# Gripping a proline-rich loop on a nuclear transport factor 2 family protein

Prolines offer small nonpolar faces and have no backbone NH to donate, so a loop rich in them must be held largely through shape and exposed carbonyls. Such a loop, beside a short strand, forms the site on this target, a nuclear transport factor 2 family protein from a Gemmatimonadota bacterium. All structures and binding effects here are computed, not measured.

Target: MSRLVWTLPALAAVTLLTSGVEAQNNEERAVITAAQAVFDAMEALDPEAFRNAMVPDGFLMAVRSETTRRTTRDDFAANIARQTRPMIERMWDPEVRIDGPVATVWAPYDFYSATEFSHCGTDAFQLAKTADGWKVVMISYTSHAPPTCSMHPDGPPR

Starting binder: GKPTPDEIAYLFAREMHQKIQSIEDPEMRAFVQQKVAEQGGNNPVAQALKNASKMTEQDIEQKKQEFLKLLEELKEEFRRQQQ

Predicted complex (target, then binder):
């Protein structure tokens, strides 16, 4: 019976392949989690959590057809500190690319002020892997109104 | 359970996005997309989504009829420009 020879090499090969896929998937989840930390800080109205999700010299860039508007990490955190209504931003179907300590996340998003729909568009994240893990370097984004953007498949936020 | 006004407005917005995307003539589709985008948050779909929690189902249906009328007017405007 030749099963013993085949099972040992096949099990080792399968284990190595699945371990490599798991490591790659874990890194993608870590990148998405780092991007999500920005949204979590906004929802919590927590400026310190927001600052910790981004690198110190990070920024956001609102992009319109012929203009751009830059907001530093710290200025955005100050804006969060002035808010009394949760800032609910959701992304779906994120596309992740990773090369060593550099990553991008591209996703459609929507934004609610508490339960009130505000706008939708695309978020384009740049991230860097630091000694403290993945951090957002910058977010460029568009702002549109429905129905010119796609809609979150799960419906409105709860 | 029964859909909330927010869910009704959301389904309306999804339906209207799909309706624009289904316009067969790509030049007409681009024209409609551009004109709706120029209205920004003032278009009836965006208004329904923004205000859904303060609206009845009848209010949202009225917004749907307003947007469908706008869509037909934009298609007709495009056709007139082609003459």
């Amino acid at each position: 019976m030749s099963r013993l020879v085949w099972t040992l090499p096949a099990l080792a090969a399968v284990t190595l392949l699945t371990s490599g896929v798991e490591a790659q998937n874990n890194e993608e989840r870590a990148v998405i989690t780092a991007a999500q930390a920005v949204f979590d800080a906004m929802e919590a109205l927590d400026p310190e959590a927001f600052r910790n999700a981004m690198v110190p010299d990070g920024f956001l860039m609102a992009v319109r057809s012929e203009t751009t508007r830059r907001t530093t990490r710290d200025d955005f955190a100050a804006n969060i500190a002035r808010q009394t209504r949760p800032m609910i931003e959701r992304m779906w179907d994120p596309e992740v690319r990773i090369d060593g300590p550099v990553a991008t996340v591209w996703a459609p998003y929507d934004f609610y002020s508490a339960t009130e729909f505000s706008h939708c568009g695309t978020d384009a994240f740049q991230l860097a892997k630091t000694a403290d893990g993945w951090k957002v370097v910058m977010i460029s984004y568009t702002s549109h109104a429905p129905p010119t953007c796609s809609m979150h498949p799960d419906g409105p936020p709860r | 359970g029964k859909p909330t006004p927010d869910e009704i407005a959301y389904l309306f917005a999804r339906e209207m996005h799909q309706k624009i995307q289904s316009i067969e003539d790509p030049e007409m589709r681009a024209f409609v997309q551009q004109k709706v985008a120029e209205q920004g948050g003032n278009n009836p779909v965006a208004q329904a989504l923004k205000n859904a929690s303060k609206m009845t189902e009848q209010d949202i249906e009225q917004k749907k009829q307003e947007f469908l009328k706008l869509l037909e007017e934009l298609k007709e405007e495009f056709r007139r420009q082609q003459q």

The helical minibinder has 83 residues, and every residue numbered higher belongs to the target. Each candidate is built from the running best and compared with it.

## Helix 1 and the binder's loop

Where Y goes to W at position 10, predicted affinity climbs. Both rings lie against M151, G155 and P156 and hydrogen-bond to the H152 backbone, but W trades packing with H152 for P153. Its broader face probably suits this stretch better. W10 joins the running best.

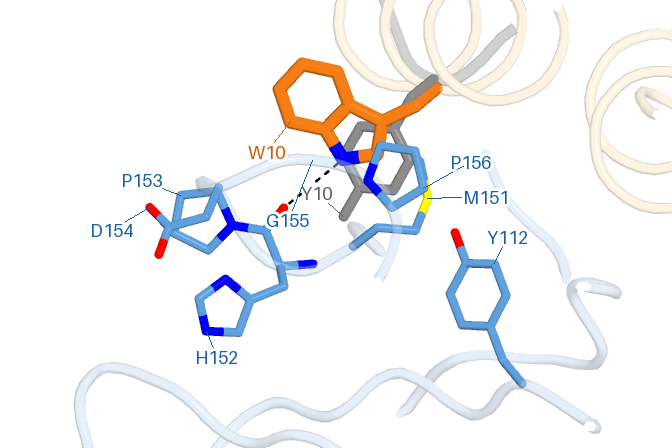
Y to W at position 10 near target M151 to P156, with the old side chain gray, the new orange and the target blue. The close-ups each come from a single predicted structure, whose polar contacts are dashed; the text follows the consensus of the predictions, so the two can differ.

According to the prediction, N to Q at position 43 makes the binder worse at holding the target. Both amides hydrogen-bond to the P146 backbone, so the contacts leave the loss unexplained. N43 stays.

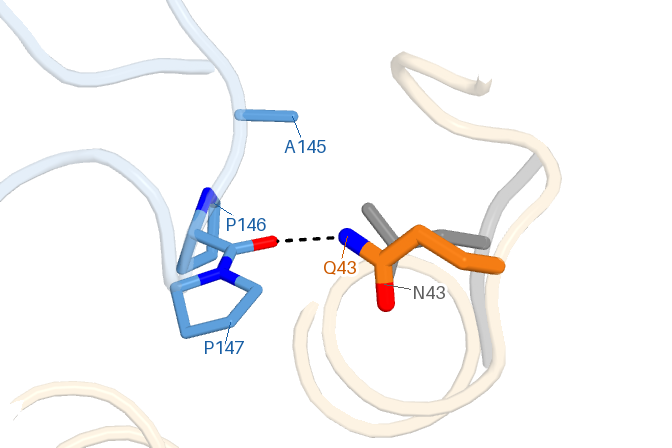
N to Q at position 43, beside target A145, P146 and P147.

Predicted affinity after N to L at position 43 is essentially unchanged. L only grazes P146 and P147, the hydrogen bond disappears, and binder V36 leaves T148. That bond seems dispensable when the substitute is close to N in size. N43 is retained.

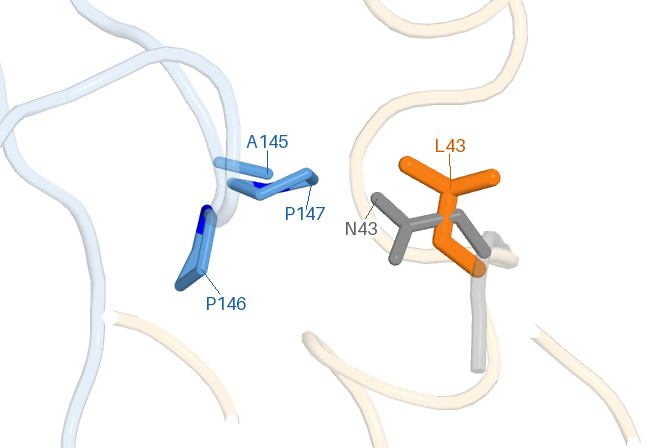
N to L at position 43, beside target A145, P146 and P147.

With D to Q at position 6, modelled affinity improves. Both residues rest against P156, so the contacts show no cause, though a neutral amide may sit more comfortably than a charge beside proline. Q6 is carried forward.

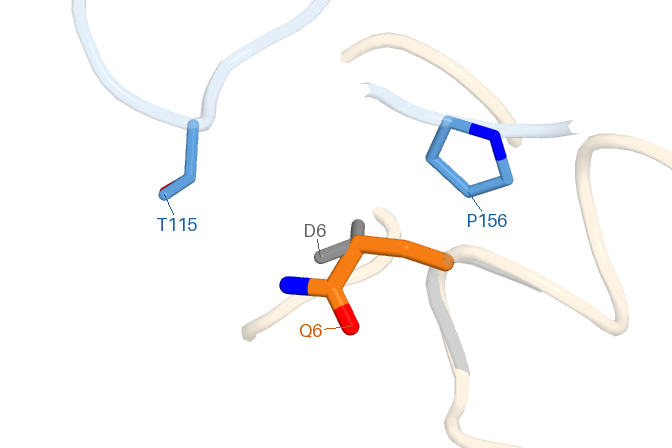
D to Q at position 6, with target T115 and P156.

## Around target P146 to T148 and P156

Should R to A at position 14 and V to K at position 36 be adopted together, the target is expected to be held far more weakly. R14 previously lay along M151, and V36 against P147 and T148; now no reliable bound arrangement emerges. Lost packing or a charge at a nonpolar contact could be responsible. Neither replacement is kept.

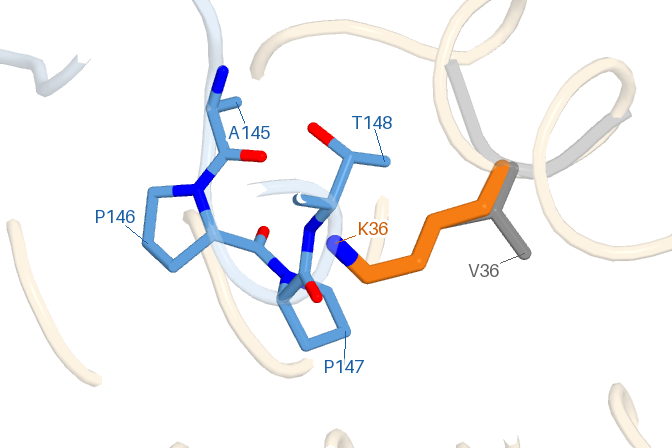
V to K at position 36, laid onto the earlier design's pose, near target A145 to T148.

The candidate with Q to F at position 33 is predicted to match the running best. F settles against T148, which Q only brushes, but extra nonpolar contact here apparently earns little. Q33 remains.

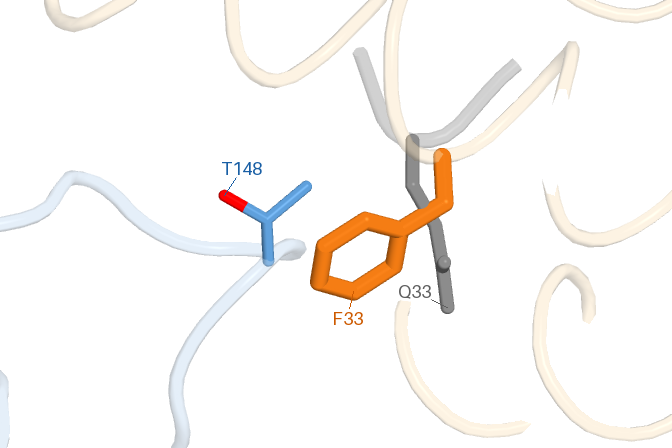
Q to F at position 33, beside target T148.

Where V goes to W at position 45, computed affinity drops sharply. V nestles against P146 and P147, whereas W scarcely reaches P147. Binder A46 also loses P146, although binder I20 gains P147. The indole is probably too bulky to let the prolines seat, and V45 stays.

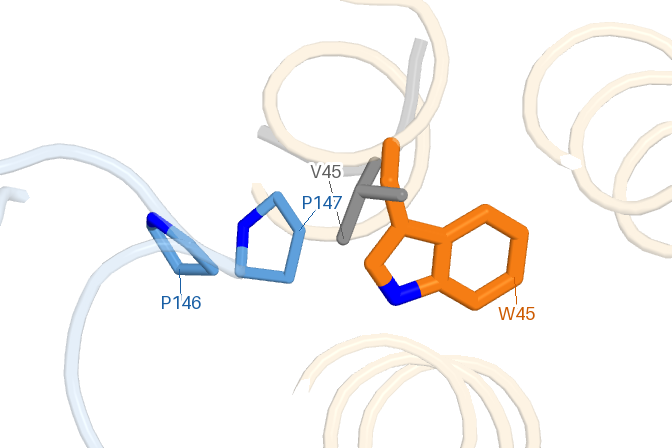
V to W at position 45, with target P146 and P147.

In the prediction, E to P at position 7 makes the binder much worse at holding the target. Contact with P156 persists, but binder R14 loses M151, H17 its hydrogen bond to the C149 backbone, and A46 its contact with P146. Proline may distort helix 1, with effects well beyond its own position. E7 is kept.

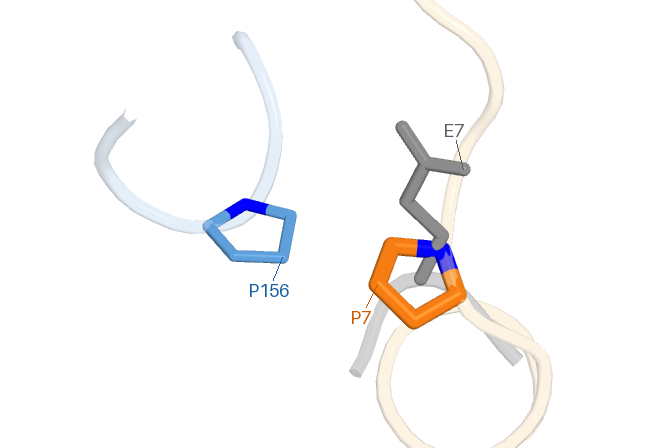
E to P at position 7, beside target P156.

## The target's strand and neighboring prolines

Predicted affinity is reduced after L to R at position 49 with K to L at position 50. R49 keeps F117 and P146 and hydrogen-bonds to Y112, but gives up M151. L50 meets F117 and S118 instead of E116, which now bonds to binder S53. Meanwhile, binder Q6 and E7 leave P156, and W10 loses its bond to H152. The gains near the strand may come at helix 1's expense, and the pair is dropped.

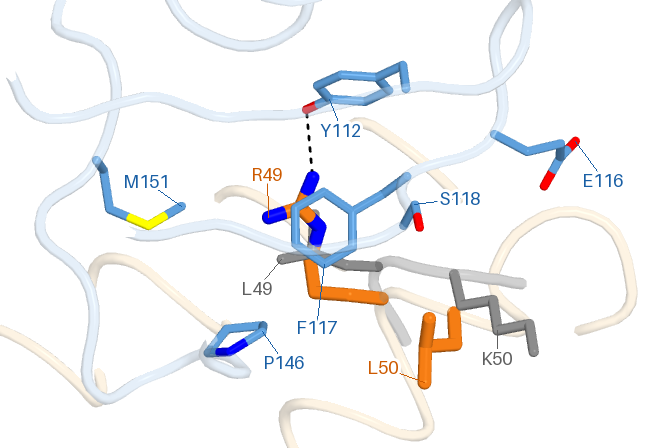
L to R at position 49 and K to L at position 50, with target Y112, E116, F117, S118, P146 and M151.

With A to V at position 46, modelled affinity is compromised. A sits against P146, while V only skims A145 and P146, though binder I20 gains P147. A branched side chain probably hinders close approach. A46 stays.

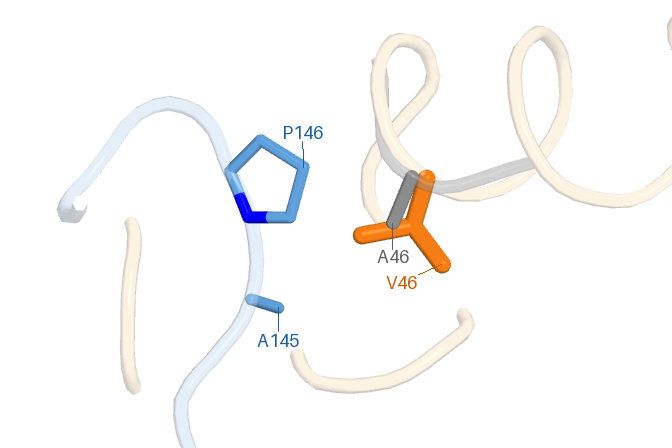
A to V at position 46, beside target A145 and P146.

Should N to Y at position 43 be adopted, the target is expected to be held much more weakly. The bond to P146 vanishes and Y finds no lasting partner. Binder R14 and A46 lose M151 and P146 respectively, while I20 gains P147. Since L is tolerated here and the longer Q and Y are not, size plausibly matters more than hydrogen bonding. N43 remains.

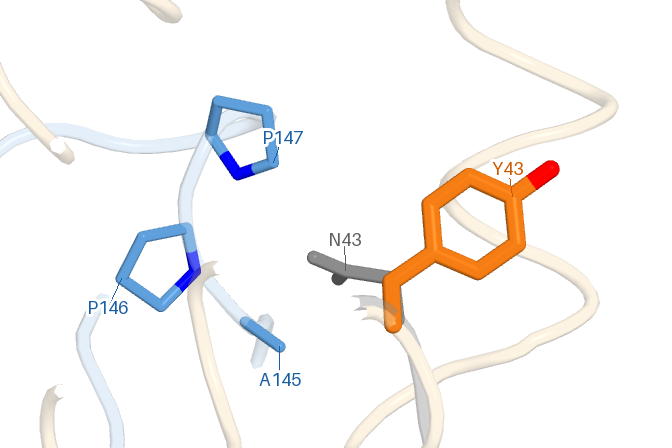
N to Y at position 43, near target A145, P146 and P147.

## Along target P146 to P156

V to I at position 36 brings no appreciable predicted change from the running best. I keeps T148 but loses P147, which binder I20 picks up, perhaps in compensation. V36 is retained.

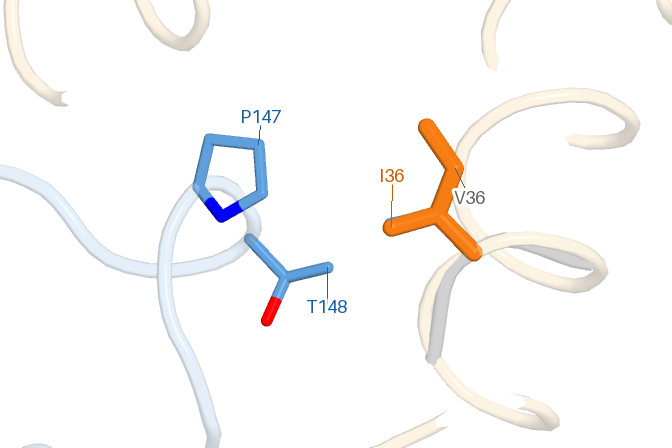
V to I at position 36, with target P147 and T148.

Where W goes back to Y at position 10, predicted affinity slips. The backbone hydrogen bond survives, but the ring exchanges P153 for H152, binder Q6 leaves P156 and L49 leaves M151. This supports the benefit of the larger ring, now with Q6 present. W10 stays.

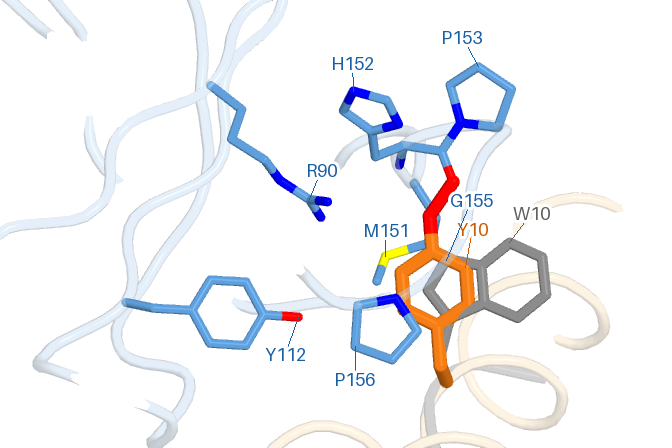
W to Y at position 10, with target M151, H152, P153, G155 and P156 among the residues drawn.

According to the prediction, Q to H at position 33 with L to A at position 49 makes the binder better at holding the target. Where Q only brushed T148, H lies against it and hydrogen-bonds to its backbone. A49 keeps F117 but releases P146 and M151. Binder A37 gains T148 and K50 gains F117, while A13 and R14 lose M151 and H17 loses its bond to C149. The grip seems to shift toward T148 and F117, though neither replacement can be credited alone. Both enter the running best.

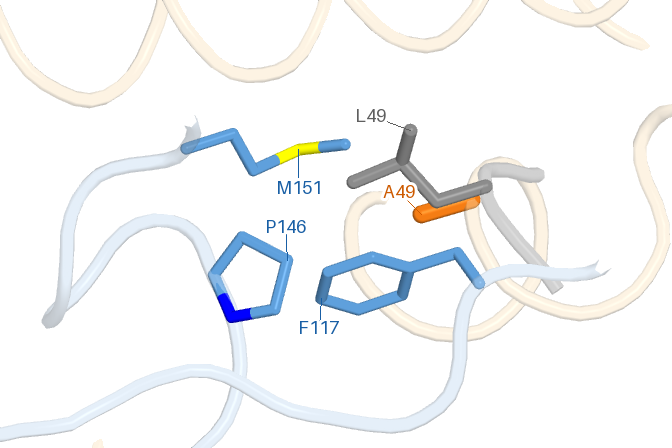
L to A at position 49, with target F117, P146 and M151.

Computed affinity is greatly reduced after A to P at position 13 with V to A at position 45. Beforehand, A13 lightly touches P146, P147 and M151, and V45 supports P146 and P147; afterward, the binder has no dependable placement. A bent helix, lost packing or both could explain this. The pair is set aside.

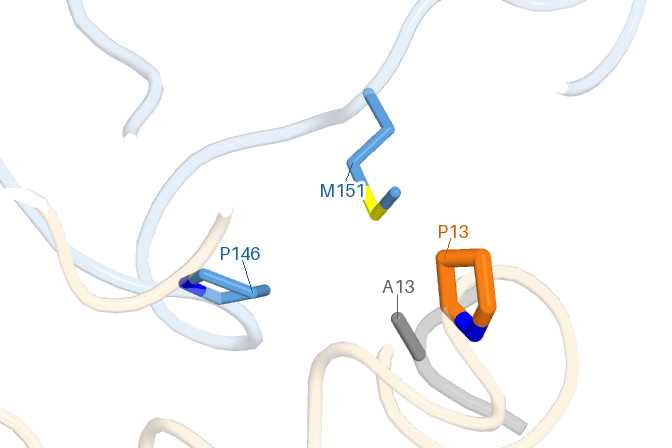
A to P at position 13, laid onto the earlier design's pose, near target P146 and M151.

With A to K at position 13 alone, predicted affinity is severely compromised. The light contacts of A give way to a complex that cannot be modelled with confidence. A long, charged side chain probably has no room among the prolines and M151. A13 stays.

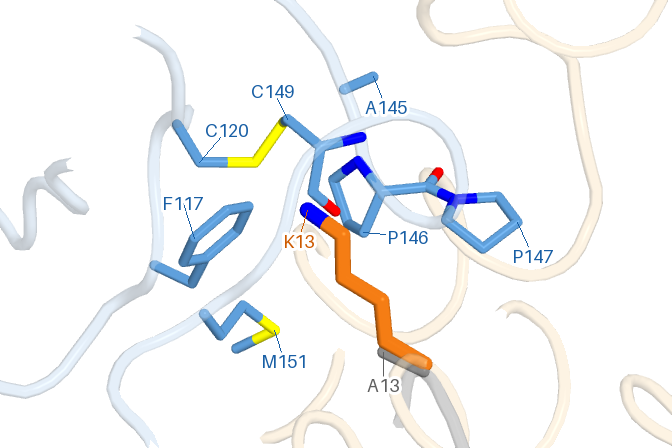
A to K at position 13, laid onto the earlier design's pose, with target F117, P146, P147 and M151 among its neighbors.

Should V to D at position 45 be adopted, the target is expected to be held far more weakly. D abandons the prolines for F117. Binder N43 loses its bond to P146, and A49 and K50 lose F117, despite A13 gaining P146 and H17 gaining C149 and S150. A carboxylate likely suits the proline faces poorly, so V45 is kept.

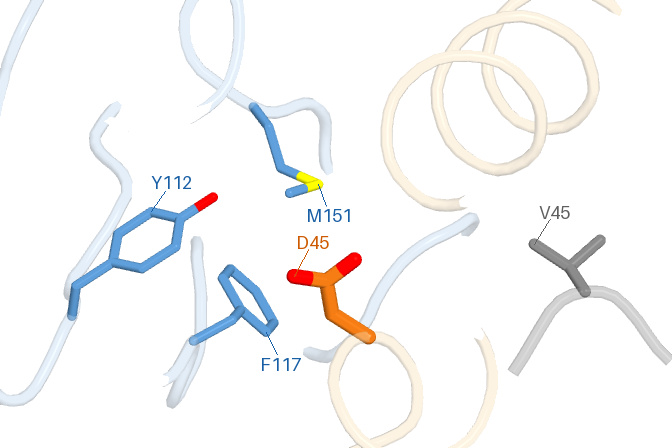
V to D at position 45, with the old binder laid onto the new pose, near target Y112, F117 and M151.

## What the site asks of a binder

The best design overall carries Q6, W10, H33 and A49. It is predicted to bind far better than the start, with a confidently modelled interface.

Final binder: GKPTPQEIAWLFAREMHQKIQSIEDPEMRAFVHQKVAEQGGNNPVAQAAKNASKMTEQDIEQKKQEFLKLLEELKEEFRRQQQ

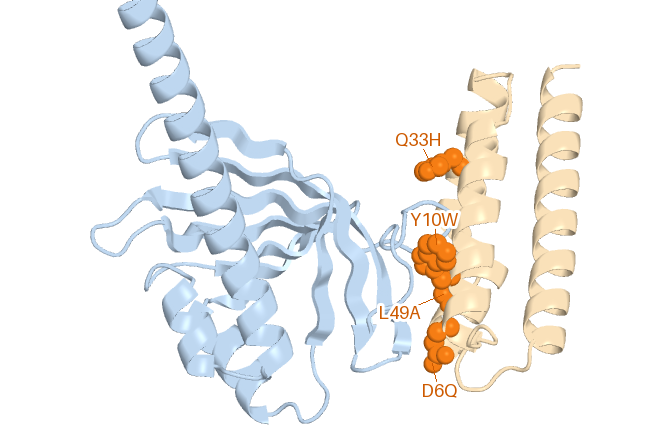
The final complex, target pale blue and binder pale orange, with side chains that differ from the start as orange spheres.

The predictions favor a broad aromatic at position 10, covering M151, P153, G155 and P156 while bonding to the H152 backbone, and Q over D at position 6. Around P146 and P147, they favor compact side chains: A13, V45, A46, and N or the similarly sized L at position 43. Binder M16, H17 and F67 complete the seat for P147, though none is varied here. T148 suits V or I at position 36, along with H33, which is favored jointly with a small A49 against F117.

They argue against proline at position 7, a long charged residue at 13, bulk or negative charge at 45, branching at 46 and longer side chains at 43. Close fit around the target's prolines appears to matter more than simply adding contacts.